The target is molybdopterin-guanine dinucleotide biosynthesis protein A from Bradyrhizobium.

Target sequence: MSPAALPLLSITIGVVVERRKADSPWVDFVWRGIAVLPDEPATRPWSVLREQDGTTLFYAGSAAVDLYPSETARYRDNLASGNPSIWIVLSPSEGTWPYAITAVTADPAEGEGFTEAADNLVEAVPMPEVLREVIERFVAEHHVEREFVKRERRRADPEALARREHEGGQE

Starting minibinder: SYIDEVLADGQRKLDDTARRAPGSSKEDTLAKLQAIIARLSAEAKAVGDEEDRKRLLLLTIDTYVAYGEAQQ

Modelled complex:
């Protein structure tokens, strides 16, 4: 495994998936991620947790919420949204199970971007408080405000110039 | 058993919180649900027995679903 870029922080979490009998003649089941667990349990991936009334809950396995200093504006927007969320992305898989966990992310733009592939299942679920605290600290420690405010363009401000140089972490 | 007691206490707290005391704030409700989730997740991580772990995880998920509903 050779990632093209390394996150600065990686938080391992558990992913819970629901499979429900469909009301449609065209498909047998509807699948969706429904929850993120703040800890990685010692439970085998795809273990059945409950099977009731045509609905099966699985512990689908673990995944990492990866945090990048270049994306802190997006994490901040998520935290400030009134409904801080984690996006669970499930993609078709040729293995034993029809889906695999492709990503879990605190970046709303990344998460919603996965909906461009029609076969992906993307769900925004509530962010556990433990993750919220970690992500809040990450943003506080690494966010560099880029200054584009035109009404502040009246004299050189060393702080403003420094922020311009750090835009998007592409410096 | 200890796990039976943890589960009973968690279920009672979930039921009480979902019933929502008159005058309780949404923020207070969400905080209580998060505390239940944190406790149950920690117990699930520590327990050795697989069936007990599944029971703890299931109640954690039920509490998490209640959290999502309370957040709307």

All structures and binding effects below are computed estimates that have not been tested experimentally.

The first mutant combined R53W and Y64L on binder helix 3. Arg53 had hydrogen-bonded to the backbone of target Ala42, while Tyr64 lay against target Ala35, Val36, Pro126 and Pro128 and bonded to the Pro126 backbone. Grafting the pair onto the starting design loosened its predicted grip. Trp53 traded its hydrogen bond for contact with target Pro41, Thr43 and Leu49, and Leu64 only grazed the surface the ring had covered. Either substitution could have been responsible.

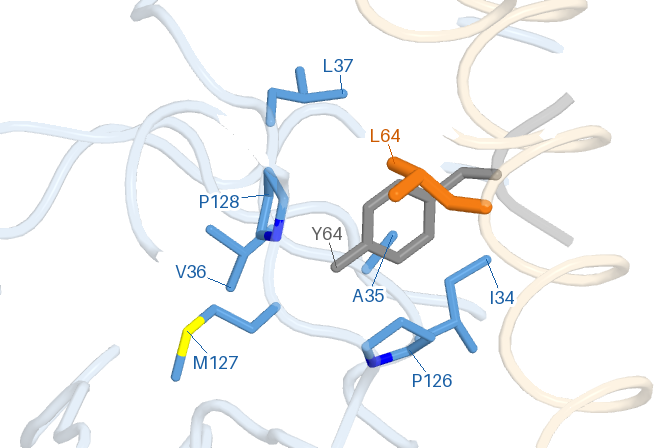
Y64L is shown with the old side chain in gray, the new one in orange, and target residues including Ala35, Pro126 and Pro128 in blue. Each close-up shows one of several predicted models, with close polar atoms joined by dashes; only those that persist from model to model count as bonds in the text.

Next came S41A on helix 2 and L57V on helix 3, where the old side chains rested on target Pro38 and Pro41, respectively. This binder was predicted to be a far weaker hit than the incumbent, still the starting design. Both smaller residues hardly reached the target, and binder Arg53 lost its hold on target Ala42, suggesting that support along this target loop had been undermined.

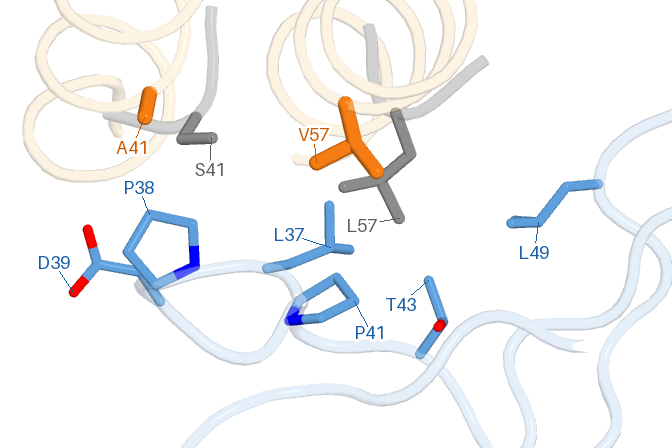
L57V and S41A are shown with target Leu37, Pro38 and Pro41.

A18K changed a helix 1 alanine that had no steady contact with the target. Modeled binding strength seemed level with the incumbent, so the substitution was not kept. The lysine found no lasting partner either, and binder Gln71 stopped resting against target Asn83 at no evident cost.

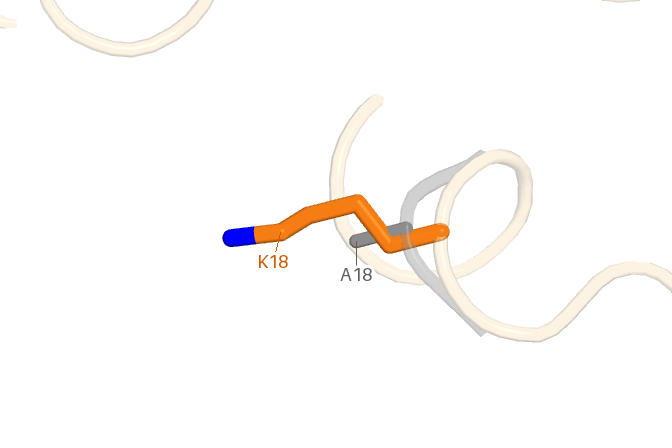
A18K is shown with no target residue close enough to draw.

L58E and Q71L, both on helix 3, replaced a leucine lying against target Arg50 and a glutamine hydrogen-bonded to target Asn83. When they were modeled, the complex was destabilized. Glu58 formed a salt bridge with Arg50, while Leu71 left Asn83 for target Pro126. The bridge may not have repaid the cost of stripping water from a carboxylate, though the change at position 71 could also have contributed.

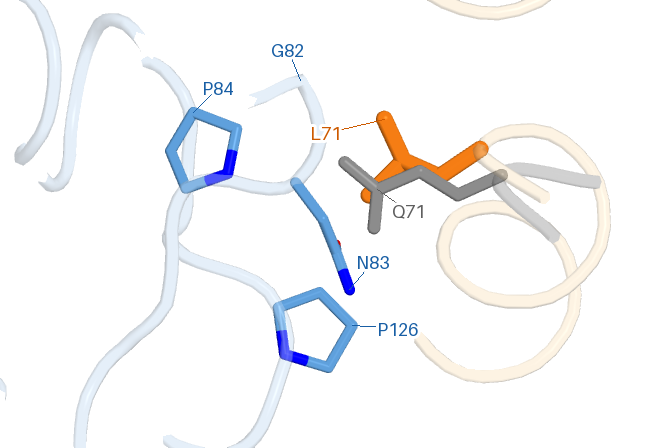
Q71L is shown beside target Asn83 and Pro126.

K45H altered the helix 2 lysine that leaned on target Asp39. Predicted affinity matched the incumbent, which stayed in place. The histidine only brushed Asp39, so that contact probably contributed little in this design.

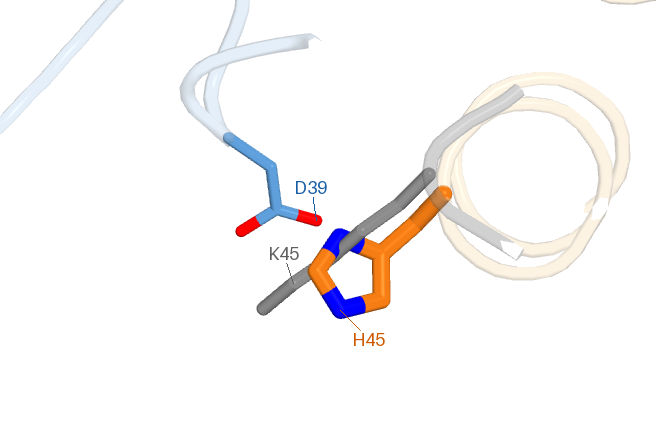
K45H is shown opposite target Asp39.

A18K was then paired with K54H, which replaced a helix 3 lysine touching target Leu49. Grafting both onto the incumbent improved its predicted grip, and this mutant took over. Lys18 still had no steady partner, but His54 contacted target Thr43 as well as Leu49. Elsewhere, binder Glu50 gained a salt bridge to target Arg44, and binder Tyr67 a hydrogen bond to target Glu129. Since A18K alone had been neutral, the histidine was the likelier cause, its compact ring perhaps seating better in this background.

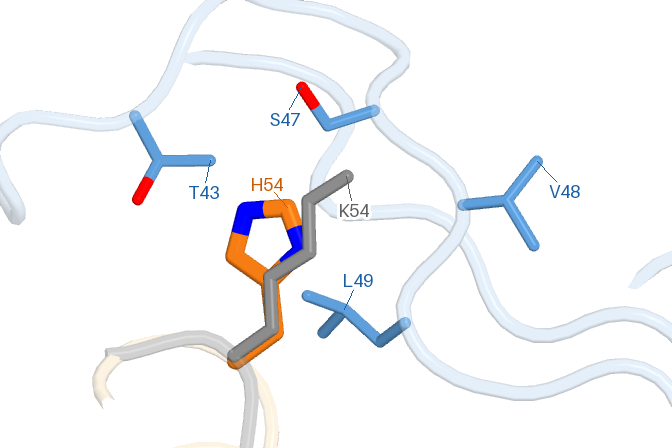
K54H is shown with target Thr43, Ser47, Val48 and Leu49.

L57G and D62H replaced the helix 3 leucine against target Pro41 and the aspartate salt-bridged to target Arg50. The resulting binder was a far weaker predicted hit than the incumbent. It adopted a different pose, with Gly57 scarcely touching the target and His62 bonding to the backbone of target Leu49. Lost nonpolar contact, lost charge pairing and glycine's tendency to weaken helices were all plausible causes.

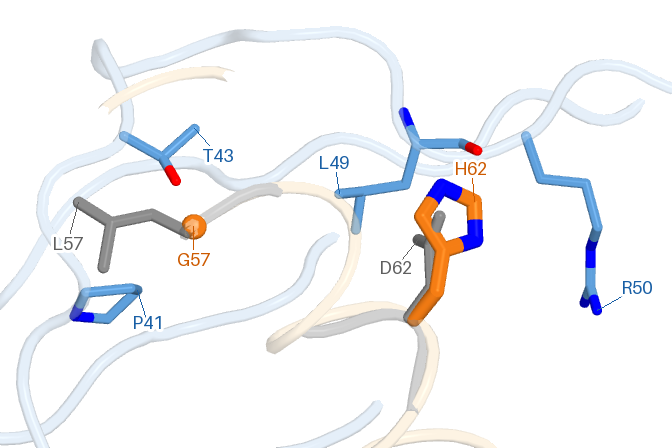
L57G and D62H are shown near target Pro41, Leu49 and Arg50, with the old binder laid onto the new pose.

K45H was also tried with Q71M. In the incumbent, Lys45 only skimmed target Asp39, and Gln71 the target loop from Gly82 to Pro84. Computed binding strength seemed unchanged, and neither substitution was retained. His45 grazed target Glu40 and Met71 settled against target Asn83, apparently exchanges of little consequence.

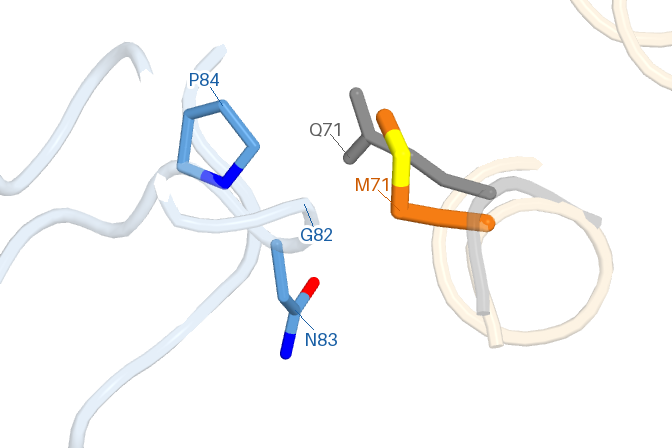
Q71M is shown next to target Gly82, Asn83 and Pro84.

L58A shortened the helix 3 leucine that rested on target Arg50. In the model the complex was stabilized, making this mutant the incumbent. Ala58 touched both Leu49 and Arg50 of the target. Binder Leu57 also reached target Leu49, binder Ile61 reached target Ala35, and binder Lys45 formed a salt bridge with target Asp39. The smaller side chain probably let the helix settle closer, outweighing binder Tyr64's loss of its Ala35 contact and its hydrogen bonds to the target backbone.

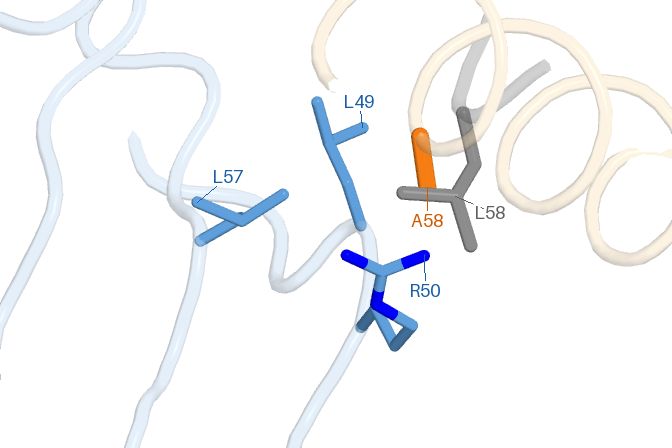
L58A is shown with target Leu49, Arg50 and Leu57.

S24M changed a binder loop serine with no steady target contact. It came with H54K, which removed a histidine now touching target Thr43 and Leu49 and hydrogen-bonded to the backbone of target Val48. Predicted affinity matched the incumbent, so the pair was set aside. Met24 found no partner, and Lys54 kept only the Leu49 contact.

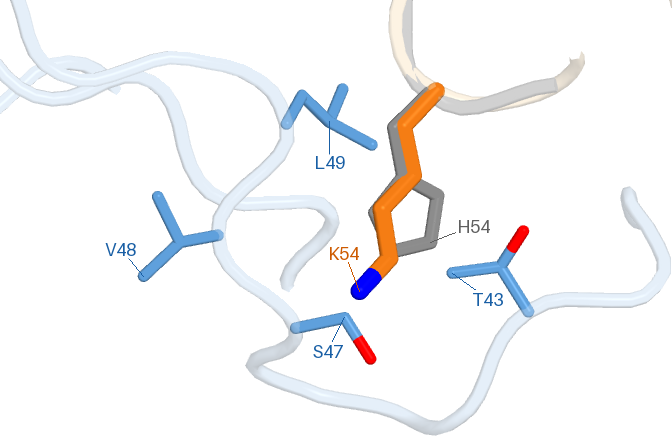
H54K from the double mutant is shown with target Thr43, Val48 and Leu49.

H54K alone removed the same histidine while leaving Ser24 intact. Grafting it onto the incumbent left the predicted grip unchanged, and His54 stayed. Lysine again touched only target Leu49. The histidine's earlier advantage may have faded once Ala58 was present, although the contacts did not explain why.

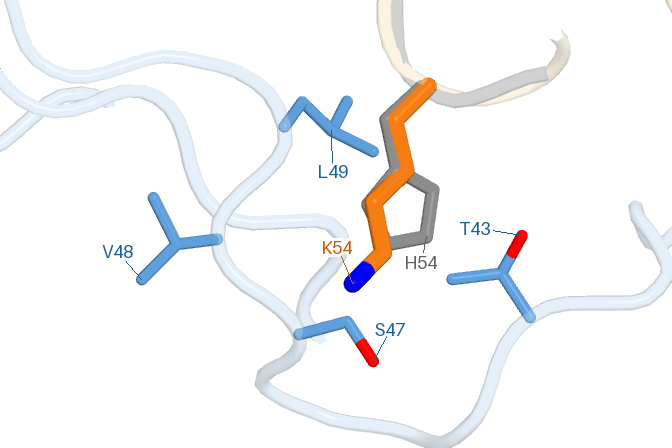
The single substitution H54K is shown with target Thr43, Val48 and Leu49.

I61F changed the helix 3 isoleucine that sat among the target's Val16, Ala35, Leu37 and Leu57. This binder was predicted to be a far weaker hit than the incumbent. Phe61 exchanged Leu37 for target Ile34, while binder Val65 lost Ile34 and binder Gln71 lost target Asn83. The ring was suitably nonpolar but probably too bulky for this patch.

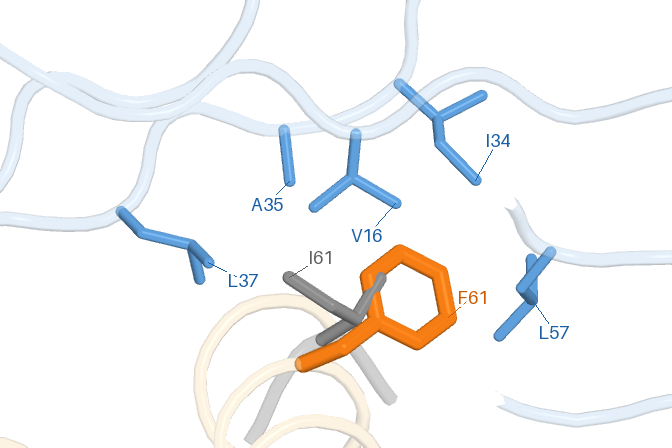
I61F is shown among target Val16, Ile34, Ala35, Leu37 and Leu57.

H54Q and D62Q put glutamines in place of the histidine beside target Thr43 and Leu49 and the aspartate paired with target Arg50. Modeled binding strength seemed lower than for the incumbent. The pose shifted, with Gln54 hydrogen-bonding to target Thr43 and the Ala42 backbone, and Gln62 to the Leu49 backbone. These bonds apparently did not make up for the lost salt bridges to target Arg50 and Asp39, or for binder Lys18 approaching the like charge of Arg50.

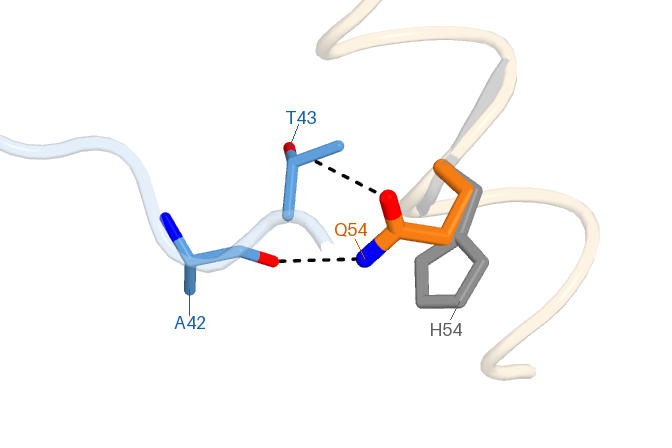
H54Q is shown with target Ala42 and Thr43, with the old binder laid onto the new pose.

E50M and I61R replaced the helix 3 glutamate bridged to target Arg44 and the isoleucine on the patch around target Val16. When they were modeled, the complex was severely destabilized. No reliable binding arrangement emerged, so new contacts could not be assigned. Forcing a long, charged arginine onto a nonpolar surface was a likely problem, but removing the glutamate may also have mattered.

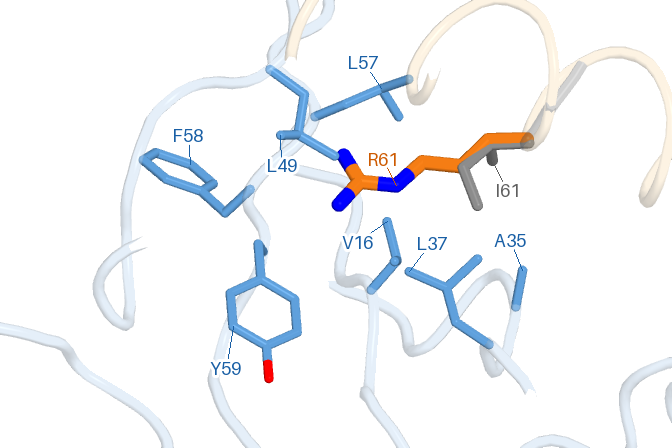
I61R is shown near target Val16, Ala35, Leu37 and Leu57, with the mutant laid onto the earlier design's pose.

Y64V and G68V lay farther along helix 3, where Tyr64 rested on target Pro128 and Gly68 just reached target Pro126. Grafting them onto the incumbent greatly loosened its predicted grip. In a shifted pose, Val64 only brushed target Ala35, Val68 had no steady contact, and binder Gln34 and Lys45 lost their interactions with target Glu129 and Asp39. The missing ring, added bulk at position 68 or valine's poor fit to helices could each have played a part.

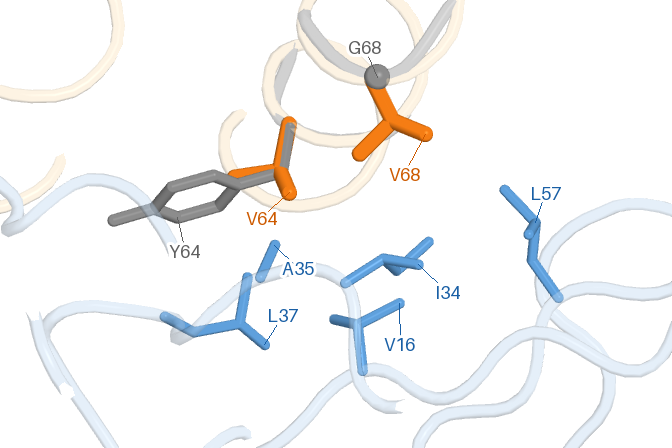
Y64V and G68V are shown with target Ile34, Ala35 and Leu37, with the old binder laid onto the new pose.

I61L and Y67G changed the isoleucine on the target's Val16 patch and a helix 3 tyrosine that lightly touched target Pro126. The binder was a far weaker predicted hit than the incumbent. Leu61 kept target Val16 and Leu57 but swapped Ala35 and Leu37 for Ile34, which binder Val65 lost, and Gly67 made no steady contact. The resemblance to I61F suggested that shape mattered at position 61, though a helix-weakening glycine could not be ruled out.

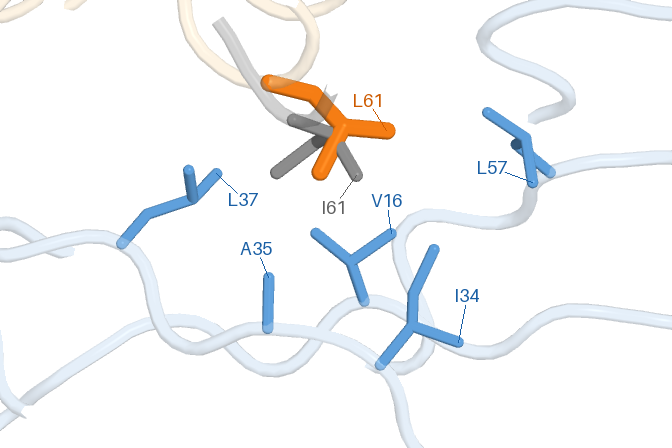
I61L is shown among target Val16, Ile34, Ala35, Leu37 and Leu57.

The best design overall carried A18K, K54H and L58A. It had a confidently modeled interface and was predicted to bind far better than the start.

Final sequence: SYIDEVLADGQRKLDDTKRRAPGSSKEDTLAKLQAIIARLSAEAKAVGDEEDRHRLLALTIDTYVAYGEAQQ

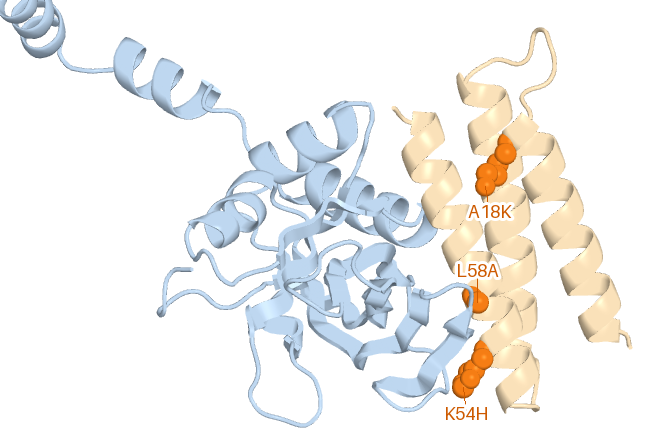
The whole final complex is shown with the target in pale blue, the binder in pale orange and the side chains that differ from the start as orange spheres.

Against this target, the predictions favored an interface carried by helix 3, with a closely fitted nonpolar center. That meant isoleucine at binder position 61 against target Val16, Ala35, Leu37 and Leu57, leucine at 57 against target Pro41 and Leu49, and a small alanine at 58 beside target Leu49 and Arg50. Binder Tyr64 and Val65 extended this surface to target Pro128 and Ile34. The evidence was cleanest at positions 58 and 61, which were each changed alone.

Around that center, the favored design paired binder Asp62 with target Arg50 and binder Glu50 with target Arg44, while binder Arg53 bonded to the backbone of target Ala42. Binder positions 18, 24 and 45 tolerated the substitutions tried, and position 54 accepted histidine or lysine once Ala58 was present. The predictions argued against an aromatic ring at 61 and, from paired substitutions only, against a charge there, smaller residues at 57 or 64, loss of the acid at 62, and new glycines in helix 3.